# Designing a minibinder against a cyanobacterial NUDIX domain-containing protein

Target sequence: MQTTPSKLLKKAVRKRRRGTALVDTPQGVLLVAGKSGRFLLPGGAAEKGESRKAATIRELQEETTLKTISMQYLFSYTGHIRWRKSGWVRDEHKVFLVEAQGTPQPTHEIRELRFYQLGDQVRMSEATRAIIDRYLILKQLKEKSPDS

Starting binder: DEDDEDEAEVERFFRSLSPEHAKLLRKLIPRLFKRFREKHGKPEPDDDGEVVYVLSPENERLLERKSDRFARRFKRAAAEGDEEAIAELEREVQ

Predicted complex (target, then binder):
């Protein structure tokens, strides 16, 4: 049998399993920023043995003090391949719509919170912008075709 | 699943080489990636403000094809005992 084509780049890329929270409030979608000033959705990498659902709950609480009441999986998002800290990485997000309790407060490494509404001028990560854009489209479609 | 099959294919490819040649190729592929990254990577800040280099989907596919071609050229040279061809491949990624 002939040698099959190699997948050398794909093999070299480390997948980072991320849980990502969409907390949609009347004031907008919750975003957080650390010292870089670039906003992202709350969340982070799942630890070994941790589901991305569990990581989302943990990271949301760590970053904002919010307590998760319920979660609904929305979709997955695969980021671009990046060279980061001497390694190739690709983020694989699970995105959850999160109902949360409490008043969000920036904690840990988070310096600023923001509520994003469509049209706001906010400096975001590429993944955050793509995820929010997709979410807002889905939200608009549900509003046009509610179960009346 | 598809990822498991891809990983097995890569391992079969390296096992088809002598241990010496497999070790050398595993050393050369990162150099190929580095040269490609320097030429084609788009610098962007990451979530923590560090500069990272992002590959577009087009450049991702291009690098995968280039690395596959490089590995196949290496295997052919190794199978033929063509040490000058191997040295040439080493020079390509310096």

All structures and changes in binding described here are computed predictions, not laboratory measurements.

## The helices facing the target's N-terminal segment

Round 1 combines Phe33Met, Lys34Arg and Asp68Glu in the binder. Phe33 rests against target Leu8, Leu9 and Trp88, Lys34 has no lasting contact, and Asp68 lies against target Pro5 and hydrogen-bonds to Ser6. With these mutations, the binder's hold is predicted to loosen greatly. The complex cannot be modelled reliably, so losing the ring from a hydrophobic patch is only a suspected cause.

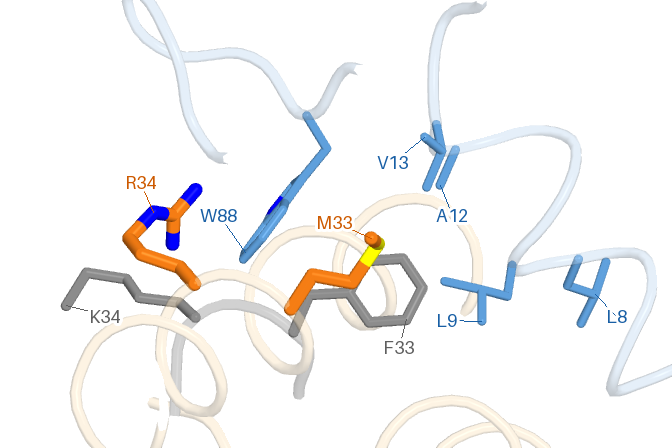
Phe33Met and Lys34Arg near target Leu8, Leu9 and Trp88, with old side chains gray, new ones orange and target residues blue. In every panel, a dashed line is a polar contact in that particular model; some don't hold up in repeat predictions, and the text doesn't count them.

Round 2 makes Val10Trp, Arg37Val and Glu60Ile. Val10 touches target Lys11, Arg37 lies against target Trp83 and Trp88, and Glu60 meets target Ile81 and forms a salt bridge with Arg90. The mutant is expected to bind far less avidly than the starting design. No dependable arrangement emerges, though crowding by tryptophan or removal of the salt bridge could contribute.

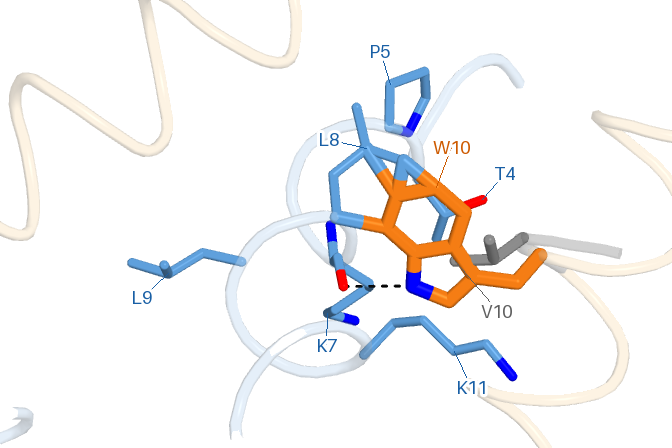
Val10Trp near target Lys7, Leu8 and Lys11.

Round 3 pairs Asp6Lys, which replaces an acid bridging target Lys7 and Lys10, with Phe33Ala at the hydrophobic patch. This variant is predicted to bind much less strongly, and its placement is again uncertain. Lysine may repel the target's lysines, while alanine would leave the ring's space empty.

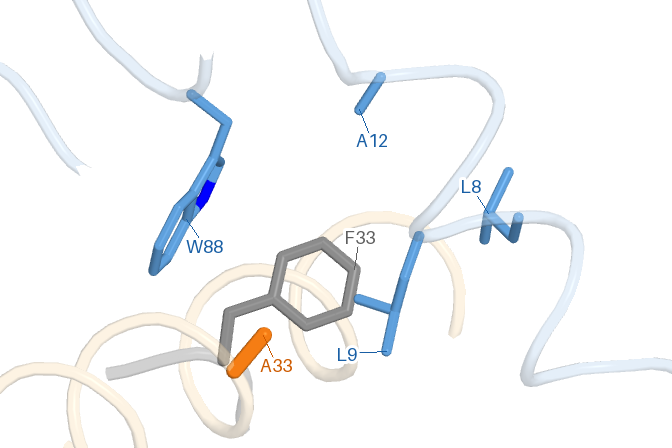
Phe33Ala beside target Leu8, Leu9, Ala12 and Trp88.

Round 4 introduces Pro30Phe and Glu64Ser. Pro30 makes no persistent contact, whereas Glu64 touches target Lys7 and Leu9 and hydrogen-bonds to the backbone from Leu8 to Lys10. Predicted binding moves upward, and both mutations carry forward. Phe30 now meets target Trp83, while Ser64 keeps only Leu9. Binder Phe33 also trades target Leu8 for Ala12 and Trp83. Better burial of that tryptophan may outweigh the lost hydrogen bonds, although removing a proline could also steady the helix.

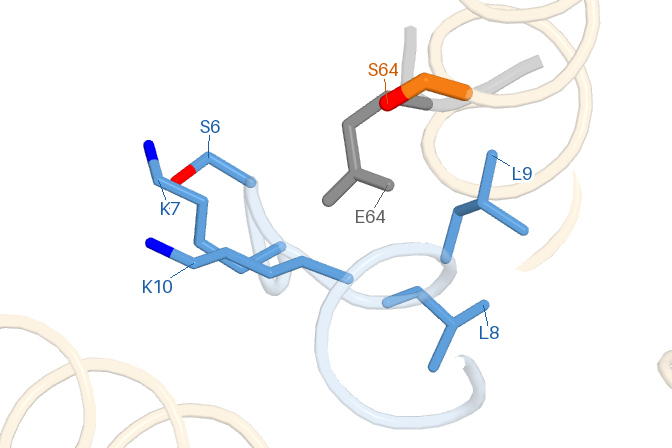
Glu64Ser beside target Lys7, Leu8, Leu9 and Lys10.

## The acidic loop and the flanking helices

Round 5 makes Glu50Asp and Asp68Ser. Glu50 lies against target Arg84 and Lys85, and Asp68 now touches target Ser6 and hydrogen-bonds to the Leu8 backbone. The modelled hold loosens. Asp50 forms a salt bridge with Arg84 and Ser68 bonds to the Pro5 and Ser6 backbone, but binder Asp46 loses its bridges to target Arg16 and Arg82. An acid at 68 may suit the start of the target's helix, where backbone amides are exposed, better than serine does.

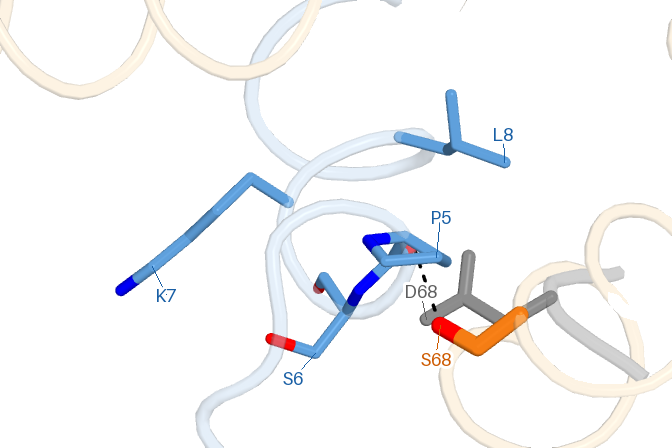
Asp68Ser beside target Pro5, Ser6, Lys7 and Leu8.

Round 6 tries Val10Tyr and Asp47Trp. Val10 sits against target Leu8 and Lys11, while Asp47 touches target Leu40 and pairs with Arg18. The mutant is expected to bind less avidly than the best design so far. Tyr10 keeps valine's partners, and Trp47 keeps Leu40 without the salt bridge. The rings seem to add bulk for little return, at the cost of a charge suited to this basic surface.

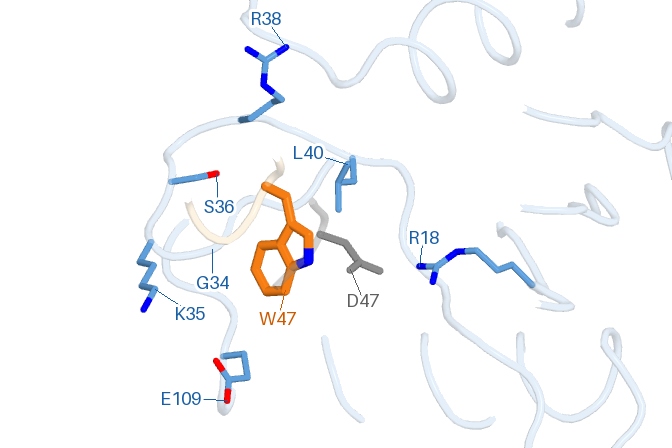
Asp47Trp near target Arg18, Arg38 and Leu40.

Round 7 combines Phe13Tyr, Lys34Asp and Pro45Arg, whose original side chains touch target Pro5, Trp83 and Arg38 respectively. The variant is predicted to bind far less strongly. Tyr13 keeps Pro5 and adds Thr4, but Arg45 only grazes Arg38, and both Asp34 and binder Phe33 lose Trp83. A short acid probably covers the indole poorly, and arginine brings like charge toward Arg38.

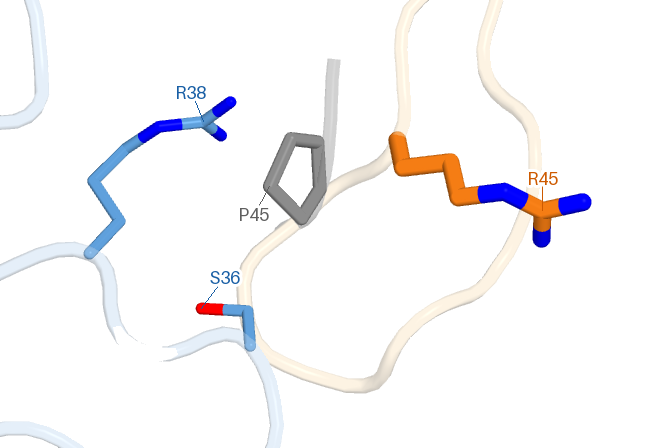
Pro45Arg near target Ser36 and Arg38.

Round 8 makes Pro45Gln and Asp46Glu. Pro45 rests on target Arg38, and Asp46 bridges target Arg16, Arg82 and Arg84, though it also lies near Asp91. Computed binding falls steeply. Glu46 keeps the bridges, and Gln45 touches Ser36 and makes a backbone hydrogen bond to Arg38, so local contacts explain little. Farther off, binder Phe33 and Lys34 lose target Trp83, and binder Asp47 loses target Arg18. Proline's rigidity may help position the neighbouring segments.

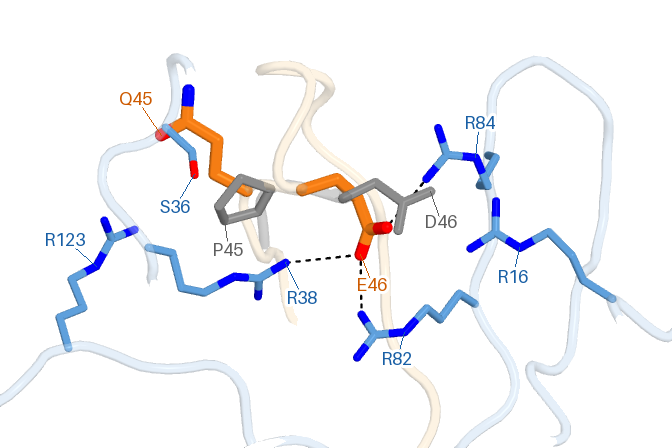
Pro45Gln and Asp46Glu among target Arg16, Ser36, Arg38, Arg82 and Arg84.

## Around the target's Pro5, Trp83 and Arg84

Round 9 pairs Phe33Met with Tyr53Gln. Phe33 spans target Leu9, Ala12, Trp83 and Trp88, while Tyr53 pairs backbone to backbone with Trp83. The binder's hold is predicted to weaken greatly. Gln53 preserves the pairing, but Met33 reaches neither tryptophan, and binder Lys34 also loses Trp83. Every replacement of Phe33 has accompanied a large drop, suggesting that its ring matters, although none was made alone.

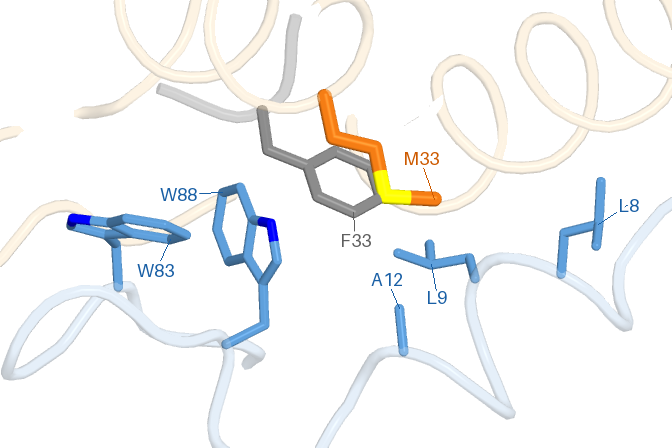
Phe33Met among target Leu9, Ala12, Trp83 and Trp88.

Round 10 introduces Phe13Ile and Asp48Glu. Phe13 lies against target Pro5, and Asp48 forms a salt bridge with target Arg84. The mutant is expected to bind far less avidly than the best design so far. The model cannot place it reliably, leaving the cause open. Glutamate preserves the charge, so the likelier problem is branched isoleucine fitting poorly where a flat ring met proline.

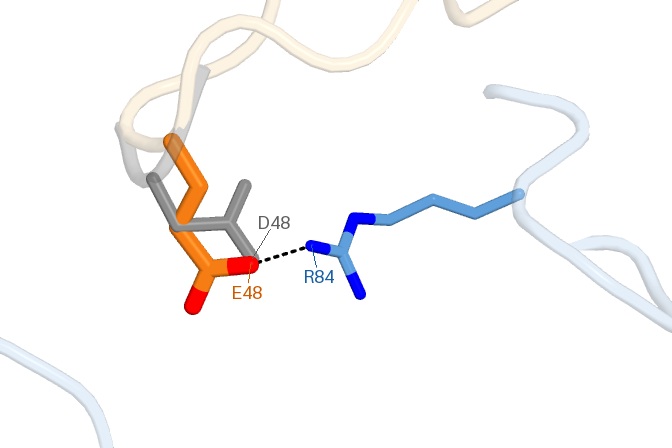
Asp48Glu beside target Arg84.

Round 11 makes Lys34Arg, Arg37Ala and Arg72Leu. Lys34 touches target Trp83, Arg37 touches both Trp83 and Trp88, and Arg72 meets target Thr4. This variant is predicted to bind more strongly, and all three mutations are kept. Arg34 and Ala37 retain their tryptophan partners, while Leu72 covers Pro5 as well as Thr4. Added nonpolar contact and less positive charge facing a basic target may both help. Evidently position 37 does not need arginine, and Lys34Arg can be accommodated despite round 1.

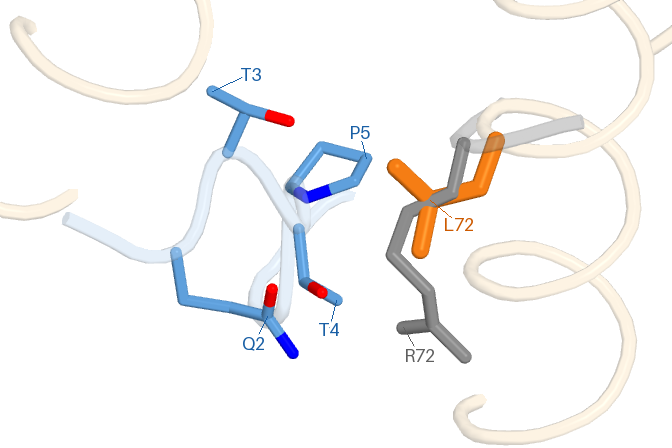
Arg72Leu beside target Thr3, Thr4 and Pro5.

## The helical rim

Round 12 combines Glu7Ala, Ser16Thr and Asp68Glu. Glu7 lies against target Lys11, Ser16 has no regular partner, and Asp68 touches target Pro5 and Ser6 and bonds to the Leu8 backbone. Predicted binding is about unchanged, so the mutations are not kept. Ala7 still meets Lys11, Thr16 brushes Thr3, and Glu68 shifts its hydrogen bond to the Lys7 backbone. Either acid seems to serve at 68, which further points to Phe33Met in round 1.

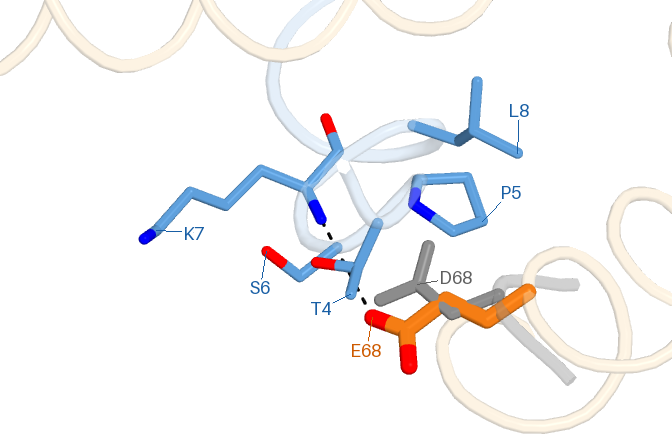
Asp68Glu beside target Pro5, Ser6, Lys7 and Leu8.

Round 13 tries Glu2Tyr, Asp6Phe and Asp47Glu. Glu2 skims target Lys7, Asp6 bridges target Lys7 and Lys10, and Asp47 pairs with target Arg18. The modelled hold stays much the same, and the best design so far stands. Tyr2 finds no lasting partner, Phe6 lies on Lys7 without the bridges, and Glu47 switches to Arg16 and Arg84. Binder Glu11 also gains a bridge to target Lys11. These charge pairs appear replaceable, perhaps because alternative partners are plentiful.

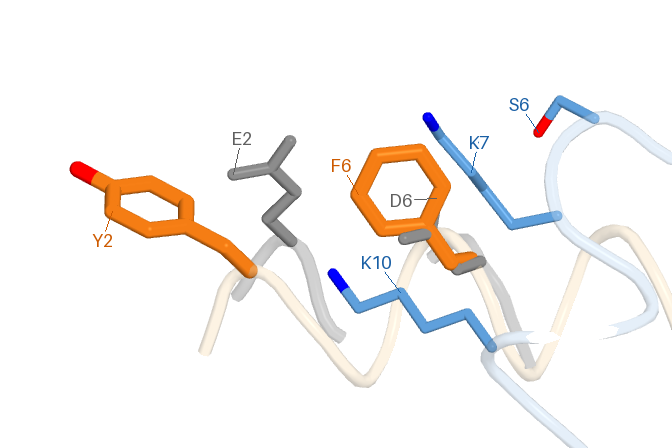
Glu2Tyr and Asp6Phe near target Ser6, Lys7 and Lys10.

Round 14 makes Glu7Leu, at the contact with target Lys11, and Phe30Met, whose original ring touches target Trp83 and Ser86. The mutant is expected to bind about as well as the best design so far and is set aside. Leu7 keeps Lys11, and Met30 keeps Trp83 but loses Ser86. Position 30 seems to need hydrophobic cover for the tryptophan more than a ring as such.

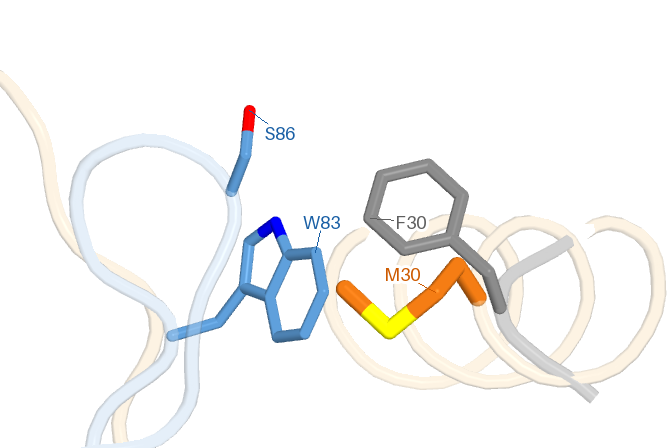
Phe30Met beside target Trp83 and Ser86.

## The loop facing target Arg84 and Lys85

Round 15 pairs Asp48Glu with Gly49Asp. Asp48 bridges target Arg84, while Gly49 makes no sustained contact. The variant is predicted to bind more strongly, and both mutations are kept. Glu48 retains the bridge, and Asp49 lies against Arg84 and Lys85, pairing with the arginine and hydrogen-bonding to the lysine's backbone. Binder Glu44 and Asp47 also gain hydrogen bonds to the backbone of target Glu126 and Lys35 respectively. The extra acid plausibly anchors the loop, though its effect is not isolated. Glu48's presence here strengthens the suspicion of Phe13Ile in round 10.

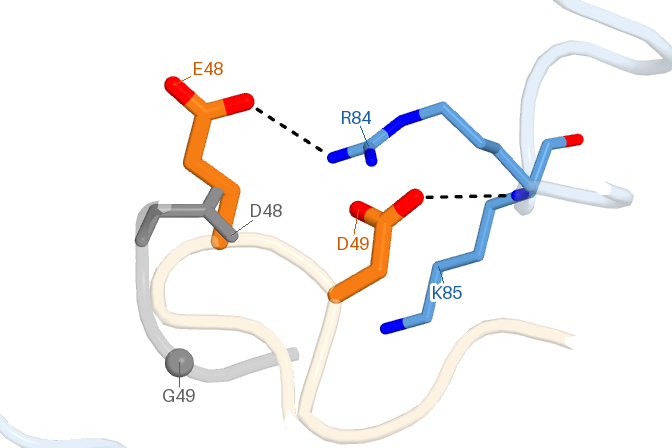
Asp48Glu and Gly49Asp beside target Arg84 and Lys85, with the old binder overlaid on the new pose.

## What the target wants

The best design overall carries Pro30Phe, Lys34Arg, Arg37Ala, Asp48Glu, Gly49Asp, Glu64Ser and Arg72Leu. Its interface is modelled with confidence, and its predicted binding is far better than the starting design's.

Final binder: DEDDEDEAEVERFFRSLSPEHAKLLRKLIFRLFRRFAEKHGKPEPDDEDEVVYVLSPENERLLSRKSDRFALRFKRAAAEGDEEAIAELEREVQ

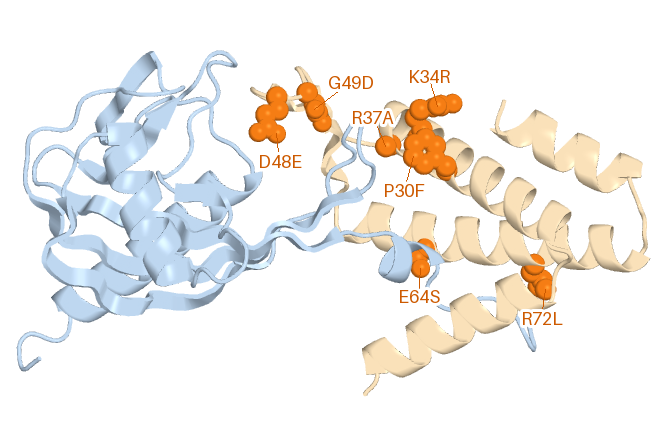
The final complex, with the target pale blue, the binder pale orange and side chains that differ from the start as orange spheres.

The predictions favor a hydrophobic centre over target Leu9, Trp83 and Trp88: binder Phe33, supported by phenylalanine or methionine at 30, a long basic side chain at 34 and alanine at 37. Binder Tyr53 and Leu55 pair their backbones with target Trp83 and Ile81 alongside it.

Along the target's N-terminal segment, they favor binder Val10, Phe13, Ser64, Leu72 and an acid at 68. Facing the target's basic loops, they favor binder Pro45 followed by acids at 46 to 49. Binder positions 2, 6, 7 and 16 look more forgiving.

The predictions argue against replacing binder Phe33 or Pro45, bulky rings at 10 or 47, aspartate at 34, and new positive charges facing the target's lysines and arginines. Since every round changes several residues, each preference remains an inference.